Substitutions in a minibinder against an HTH arsR-type domain-containing protein

The target is an HTH arsR-type domain-containing protein; the sequence shown may be one domain of it: MGATKTDLFTKEQNDMANMAKALGHPARIAILQYLVKKNACVCGDLVEELGLAQATTSQHLKELKTAGLIQGTIEGASVCYCIDPKVWKQYQQLFSGFFQDVDLLKSCC
The binder is an 85-residue minibinder, and this is the first parent sequence: QSIRDIEERLMALIAELERMLDDDELDDEDAGFDLFMRLVDLLDEYERYAERSGRPGESYERIEAMIEELGARFKEVLKRRRRRQ

Predicted structure:
């Protein structure tokens, strides 16, 4: 009991909630900002570059991959990570639509 | 945690991924990718222990080559699956 019921909410509301959950950890934000800054696939030491513990970094990468925000590729005996540009655009569009301007005078109770 | 324990775990994961690639169980791409990520993480752990023991060479290079070959196979399986829809 306690799970969000998908039949109570629109697809867009559920998608927004899942996307927000994927962003809901500072380590994952740091990983994404690093990948955006590099603007390329990054192979190797995200652990060393970001100063995160190796075990938690691997879990955060898995969560970002499951959410679709990053892609993993296989190069030799390594995994490389890149931003998925299609999913990144979807996040941008959905959150931009969600955070529309509000009339602060009308929002006052 | 001995370097030999890590080697045994590496070989077990390699065998498991080999079975997945041979049996078309890679209909679940995420499961295959998760297994390969575990291999890479464990290979990094093996390298660190091997460096401390002063004998990283032949065993590490052999296991790394096995994982590289397995990775190449995995990429080809993924490529074929995506072309089939």
């Amino acid at each position: 009991m306690g799970a969000t019921k998908t039949d109570l909410f629109t697809k867009e509301q559920n998608d927004m909630a899942n996307m927000a959950k994927a962003l809901g950890h500072p380590a994952r934000i740091a990983i994404l900002q690093y990948l955006v800054k590099k603007n390329a696939c990054v192979c190797g030491d995200l652990v060393e570059e970001l100063g995160l513990a190796q075990a938690t970094t691997s879990q955060h990468l898995k969560e970002l991959k499951t959410a679709g925000l990053i892609q993993g590729t296989i190069e030799g005996a390594s995994v490389c990570y890149c931003i998925d540009p299609k999913v990144w655009k979807q996040y941008q569009q959905l959150f931009s639509g969600f955070f529309q301007d509000v009339d602060l005078l009308k929002s006052c109770c | 945690q001995s370097i030999r324990d890590i080697e045994e775990r590496l070989m077990a994961l390699i065998a498991e991924l080999e079975r997945m690639l041979d049996d078309d169980e890679l209909d679940d791409e995420d499961a295959g990718f998760d297994l390969f990520m575990r291999l890479v993480d464990l290979l990094d752990e093996y390298e660190r222990y091997a460096e401390r023991s002063g004998r990283p060479g032949e065993s590490y290079e052999r296991i790394e080559a096995m994982i590289e070959e397995l990775g190449a196979r995995f990429k080809e399986v993924l490529k074929r699956r995506r072309r089939r829809q």
Nothing here was tested at the bench; every structure and every effect on binding is a model's prediction.

In which direction does F36Q with V40M push binding? Both residues sit on the binder's helix 2. F36 packs against I74 and V79 of the target, and V40 against the target's S78.
Prediction: Downward, by a wide margin, so the parent sequence stays. The model finds no dependable pose for this mutant, so there are no new contacts to read. A likely reason is that Q36 offers a polar side chain where the target presents greasy I74 and V79, though V40M may share the blame.

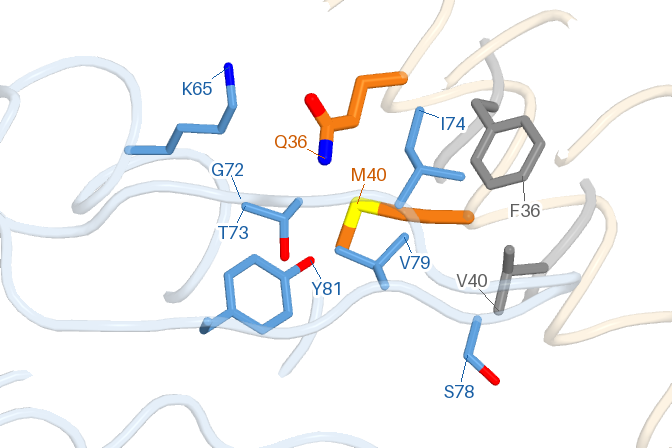
Close-up of F36Q and V40M laid onto the parent's pose, with old side chains gray, new ones orange, and the target's K65, G72, T73, I74, S78, V79 and Y81 blue. The close-ups each come from a single predicted structure, whose polar contacts are dashed; the text follows the consensus of the predictions, so the two can differ.

Does the D34E, V40L variant enhance binding of the binder to the target? On helix 2, D34 forms a salt bridge with the target's K62, and V40 lies against S78.
Prediction: No, binding is about unaltered, and the parent sequence stays. E34 now only grazes K62, and the binder's D41 loses its hydrogen bond to S58. In return, L40 reaches A77 as well as S78, and the binder's R82 rests on Q71. Perhaps the gains and losses offset each other.

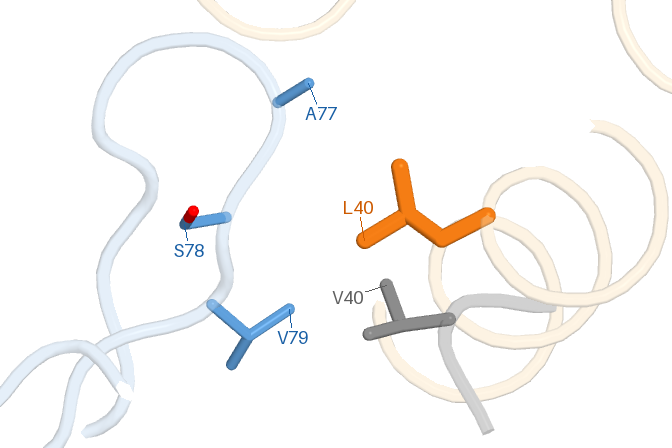
Close-up of V40L beside the target's A77, S78 and V79.

If we make E68D and G71A, do we lose affinity? Both positions are on the binder's helix 3. E68 packs on the target's G76 and A77, while G71 makes only slight contact with I74 and G76.
Prediction: Yes, affinity falls, and the parent sequence stays. D68 has a shorter side chain and keeps only a light touch on A77, which may be the cost. A71 touches the same residues as G71 did, and the binder's M37 gains contact with V79, evidently without making up the difference.

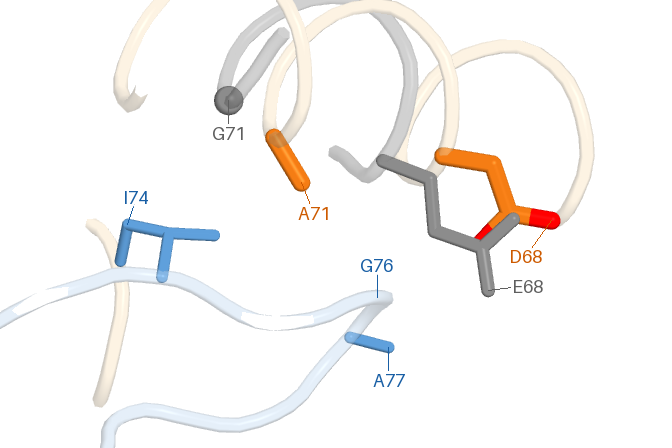
Close-up of E68D and G71A beside the target's I74, G76 and A77.

Please excuse the basic question, but what does F33D with M37T do to affinity for the target? On helix 2, F33 covers the target's K65, G72, I74 and V79. M37, one turn along, brushes S58, V79 and Y81.
Prediction: Reduces it, severely; the parent sequence is kept. No reliable pose emerges. D33 puts a charge where a large nonpolar ring had met I74 and V79, a plausible cause, but M37T changes too and the two cannot be separated.

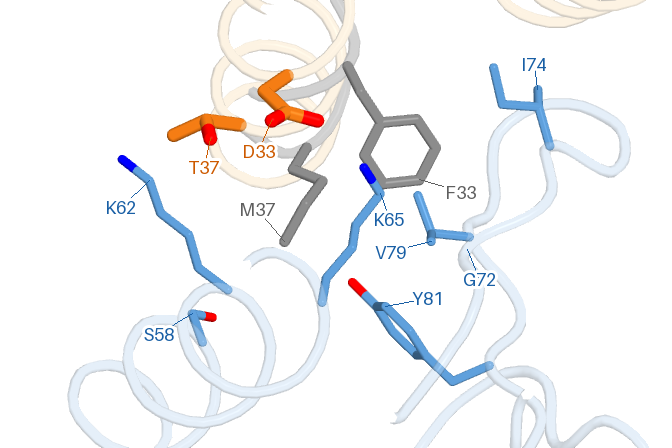
Close-up of F33D and M37T laid onto the parent's pose, near the target's S58, K62, K65, G72, I74, V79 and Y81.

In which direction does V40A with K75P push binding? V40 on helix 2 packs on S78. K75 on helix 3 packs on the target's I74, hydrogen-bonds to its backbone, and forms a salt bridge with E75.
Prediction: Downward, and far, so the parent sequence remains. The model cannot place this mutant with confidence. Proline has no charge to offer E75 and is a poor fit inside a helix, so K75P is a reasonable suspect, though this pair alone cannot prove it.

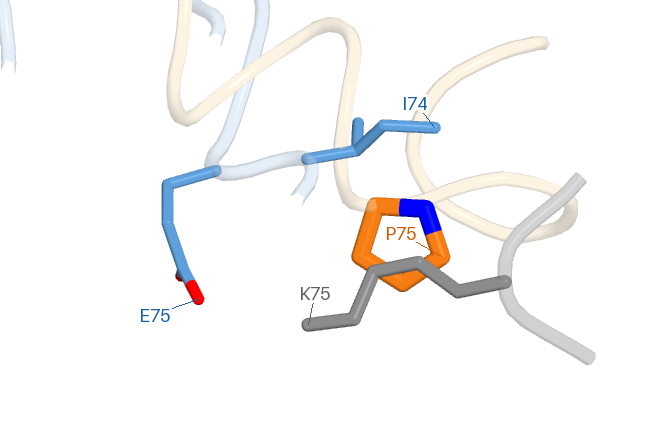
Close-up of K75P laid onto the parent's pose, near the target's I74 and E75.

Does the F33M, E68A variant enhance binding of the binder to the target? F33 packs on K65, G72, I74 and V79; E68, on helix 3, packs on G76 and A77.
Prediction: Yes, it enhances binding, and both substitutions pass into the parent sequence. M33 and A68 hold the same target residues as their predecessors, while K75 loses its salt bridge with E75. One possible reason is that A68 removes a charge that had no partner at G76 and A77. The pair does not show which substitution helps.

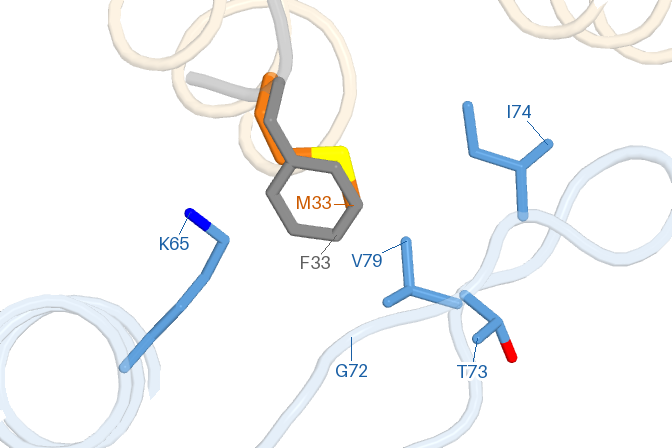
Close-up of F33M beside the target's K65, G72, T73, I74 and V79.

If we make I67V and G71W, do we lose affinity? Both lie on helix 3. I67 packs on the target's A77, and G71 just grazes I74 and G76.
Prediction: Yes, affinity falls steeply, and the parent sequence stands. The pose is not trustworthy. I67V is a mild change between nonpolar residues, whereas G71W puts a very large side chain where there was none, so crowding is the likelier trouble.

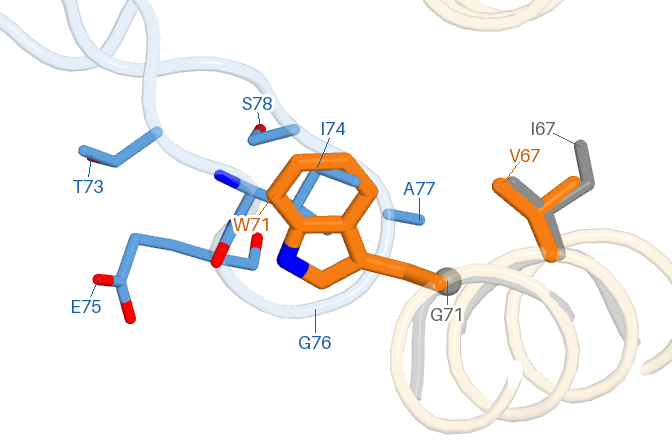
Close-up of I67V and G71W laid onto the parent's pose, near the target's T73, I74, E75, G76, A77 and S78.

Please excuse the basic question, but what does R38D with V40A do to affinity for the target? Both are on helix 2. R38 has no steady contact with the target; V40 packs on S78.
Prediction: Raises it, by a large step, and both substitutions join the parent sequence. D38 forms a salt bridge with the target's K62, and A40 still packs on S78. The binder's D30 gains a hydrogen bond to T66 and F36 reaches A77, while D34 gives up its salt bridge with K62. Swapping a positive charge for a negative one near a lysine probably helps.

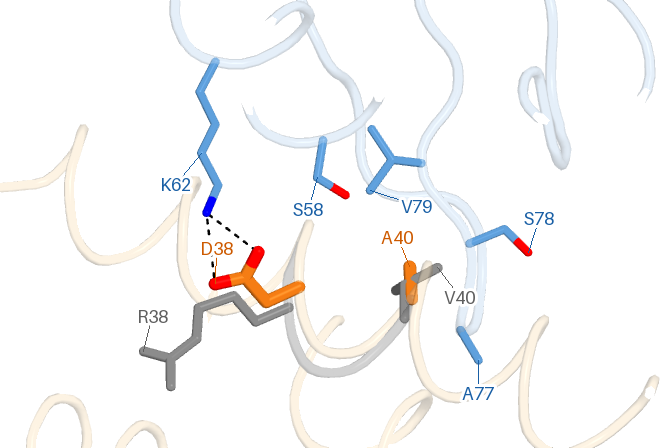
Close-up of R38D and V40A beside the target's S58, K62, A77, S78 and V79.

In which direction does D38E with F74N push binding? D38 is now salt-bridged to K62, and F74 on helix 3 packs on the target's I74.
Prediction: Downward, very strongly; the parent sequence holds. No pose can be relied on. E38 keeps the negative charge, so the loss of an aromatic ring against I74 is the more obvious suspect, but the two changes came together.

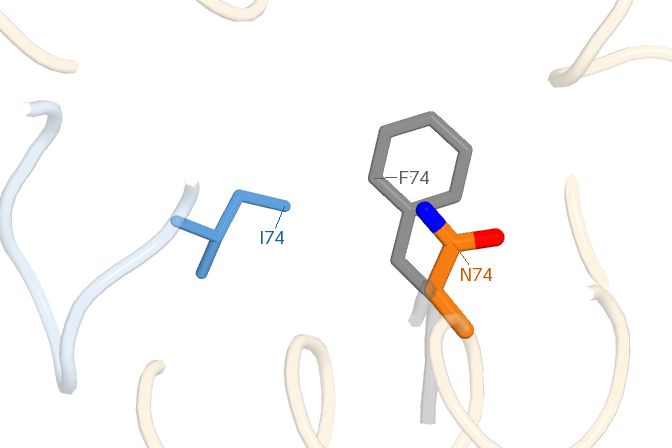
Close-up of F74N laid onto the parent's pose, near the target's I74.

Does the D38Y, A40G variant enhance binding of the binder to the target? D38 pairs with K62, and A40 packs on S78.
Prediction: No, it reduces binding drastically, and the parent sequence stays. Neither Y38 nor G40 keeps a steady contact. D30 loses T66, M33 loses K65 and D34 loses K62. New contacts do form: M33 on T73, K75 with E75, and R82 with the backbone of G72. They seem not to compensate, perhaps because Y38 has no negative charge for K62.

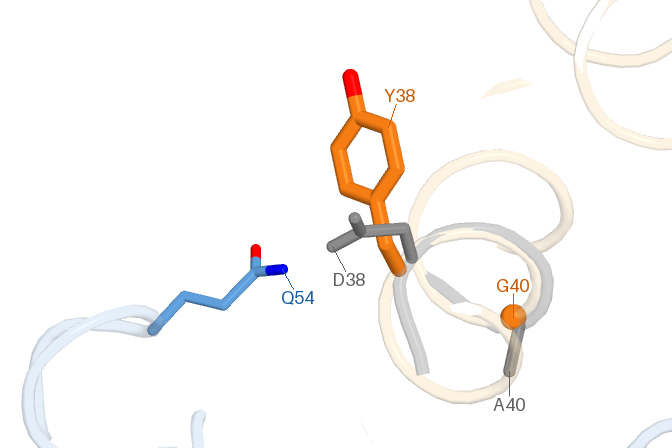
Close-up of D38Y and A40G, with the old binder laid onto the new pose, near the target's Q54.

If we make M33W, D44N and E51R, do we lose affinity? All three are on helix 2. M33 packs on K65 and I74, D44 sits close to the target's like-charged D45, and E51 has no steady contact.
Prediction: No, we gain it, and all three enter the parent sequence. W33 spreads over K65, G72, T73, I74 and V79, N44 still packs on D45, and R51 forms a salt bridge with E48. E45 also picks up Q54. D30 loses its links to K65 and T66, and D34 its salt bridge with K65. Broader aromatic contact and better-matched charges both suit the result, but the shares are unknown.

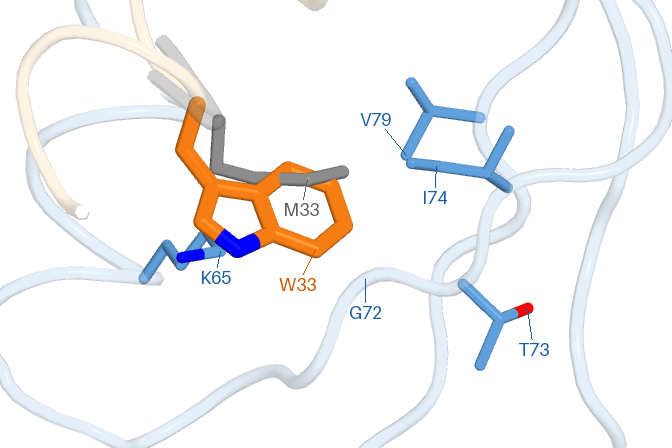
Close-up of M33W beside the target's K65, G72, T73, I74 and V79.

Please excuse the basic question, but what does E45Q with E47R and R81K do to affinity for the target? E45 on helix 2 packs on Q54; E47, also on helix 2, and R81 on helix 3 have no steady contact.
Prediction: Leaves it about where it was, so the parent sequence stays. R47 forms salt bridges with D45 and E48, but Q45 lets go of Q54, A40 loses S78, and D41 and R48 lose their hydrogen bonds to Q54. The new charge pairs may simply balance those losses.

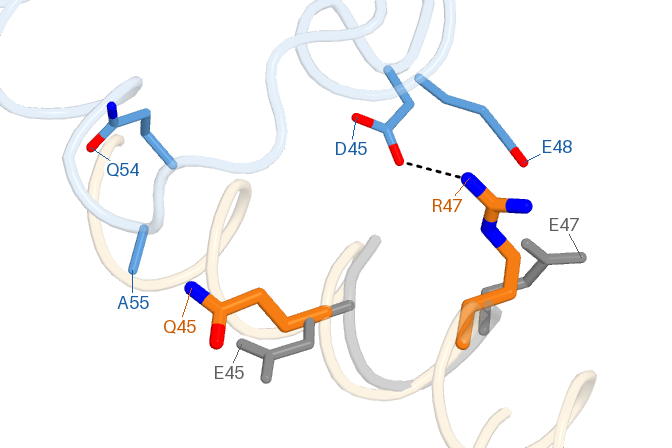
Close-up of E45Q and E47R beside the target's D45, E48, Q54 and A55.

In which direction does D41Y with R48K push binding? On helix 2, D41 hydrogen-bonds to Q54 and packs on S58. R48 pairs with D45, packs on V47 and E48, and hydrogen-bonds to Q54.
Prediction: Downward, and the parent sequence is retained. Y41 packs on V47, A55 and S58 and hydrogen-bonds to the backbone of Q54; K48 pairs with D45 and E48, while R51 loses E48. The contacts do not clearly explain the drop.

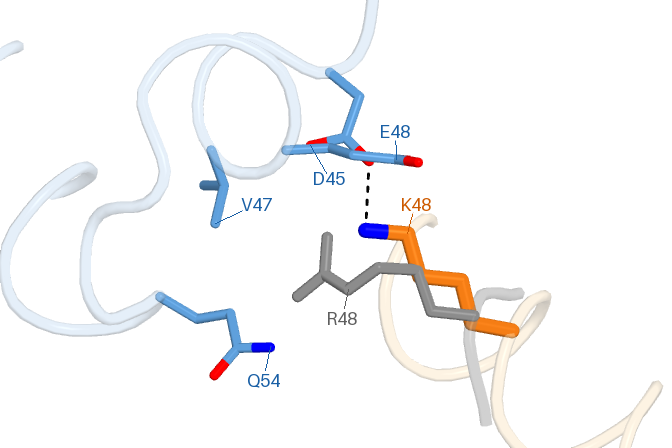
Close-up of R48K beside the target's D45, V47, E48 and Q54.

Does the M11F, E45Q, E47R variant enhance binding of the binder to the target? M11, on helix 1, touches nothing on the target, nor does E47; E45 packs on Q54.
Prediction: No, binding is essentially unaltered, and the parent sequence stays. F11 remains away from the target, Q45 still packs on Q54, and R47 pairs with D45. A40 loses S78, which may offset that added salt bridge.

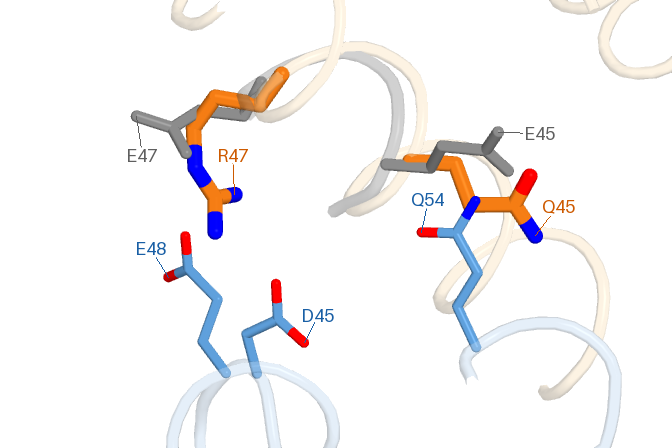
Close-up of E45Q and E47R, from the mutant that also carries M11F, beside the target's D45, E48 and Q54.

If we make only E45Q and E47R, do we lose affinity? The starting contacts are the same: E45 on Q54, and none for E47.
Prediction: No, affinity is kept at about the same level, and so is the parent sequence. Q45 holds Q54 and R47 pairs with D45. The extra salt bridge brings no visible benefit, and the contacts do not say why.

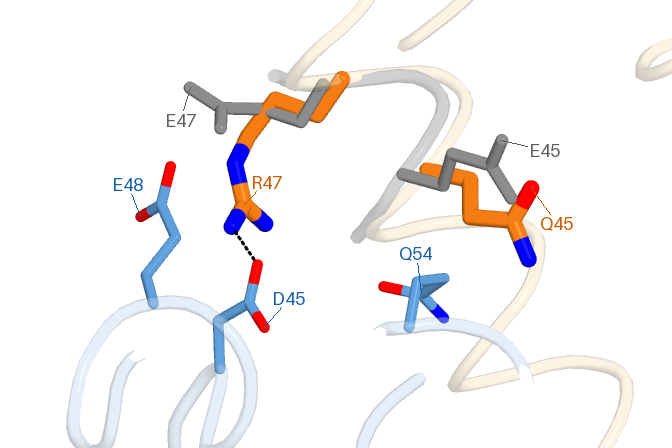
Close-up of E45Q and E47R beside the target's D45, E48 and Q54.

Please excuse the basic question, but what does E45Q with E58D do to affinity for the target? E45 packs on Q54; E58, on helix 3, has no steady contact.
Prediction: Leaves it roughly alone, and the parent sequence stays. Q45 still packs on Q54 and D58 still touches nothing. Contact with an uncharged glutamine probably does not depend on a charge at position 45.

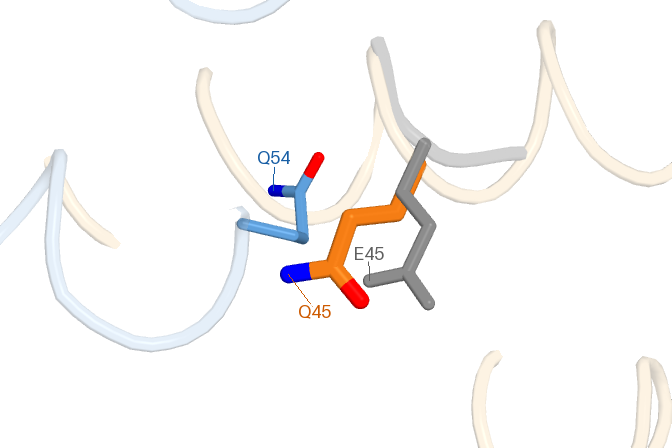
Close-up of E45Q beside the target's Q54.

In which direction does L10M with E45Q push binding? L10, on helix 1, is clear of the target, and E45 packs on Q54.
Prediction: Nowhere much; it stays put, as does the parent sequence. M10 makes no contact and Q45 only skims Q54. A40 loses S78 and D41 loses its hydrogen bond to Q54, so these contacts may each contribute little.

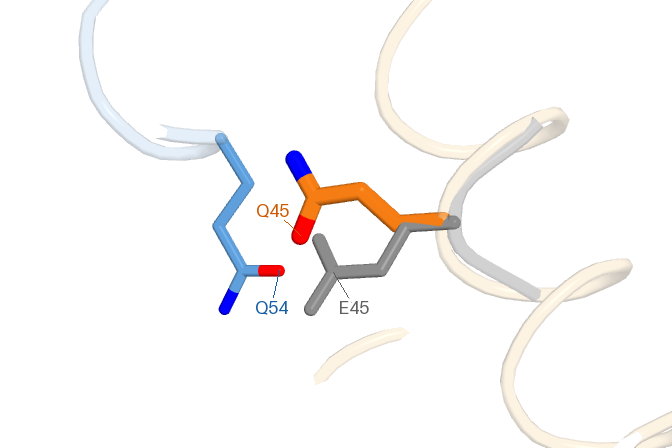
Close-up of E45Q, from the mutant that also carries L10M, beside the target's Q54.

Does the D34T, L43A variant enhance binding of the binder to the target? On helix 2, D34 packs on K62 and L43 lightly touches A77.
Prediction: No, it reduces binding, and the parent sequence stays. T34 still packs on K62, but A43 no longer reaches A77, and A40 loses S78. Losing a negative charge beside a lysine may matter, though L43A could contribute.

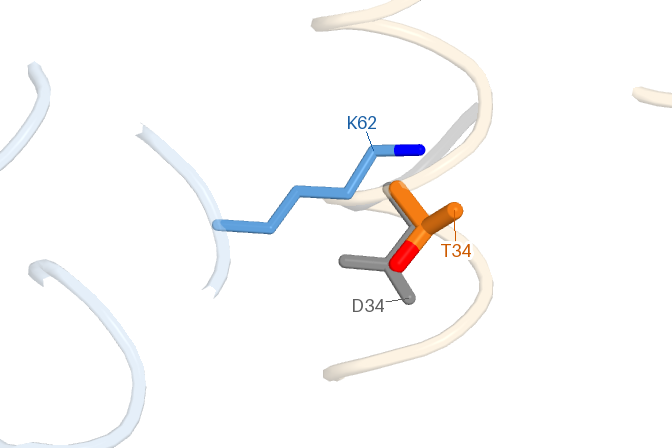
Close-up of D34T beside the target's K62.

The overall best is therefore the mutant that brought in M33W, D44N and E51R, predicted to bind far better than the starting design. Against that start it carries F33W, R38D, V40A, D44N, E51R and E68A: QSIRDIEERLMALIAELERMLDDDELDDEDAGWDLFMDLADLLNEYERYARRSGRPGESYERIEAMIAELGARFKEVLKRRRRRQ

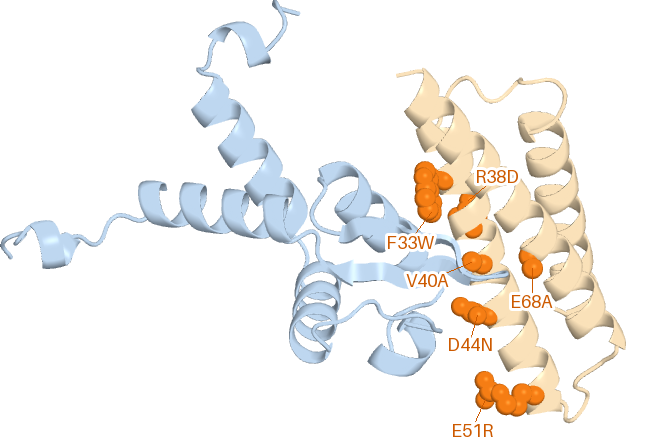
The whole final complex, with the target pale blue, the binder pale orange, and the side chains that differ from the start as orange spheres.

So what does this target want from a binder? The predictions favor a nonpolar face on helix 2 against I74 and V79: a large side chain at 33, where F, M and W all serve and W sits in the best design, and F at 36. Helix 3 adds F74 and K75 around I74. Beside K62, they favor acids at 34 and 38, and a small A at 40 sits well against S78. Farther along helix 2, D41 and R48 look worth keeping near Q54 and the acidic D45 and E48, with N44 and R51 as companions. Position 45 tolerates E or Q, and 47 tolerates E or R. At 68, A is favored over an acid, and G71 is best left small.

What to avoid, on the same evidence, is a polar or charged residue at 33, 36 or 74, proline at 75, and bulk at 71. Since every mutant here changes at least two residues, each of these lessons is a lean rather than a proof.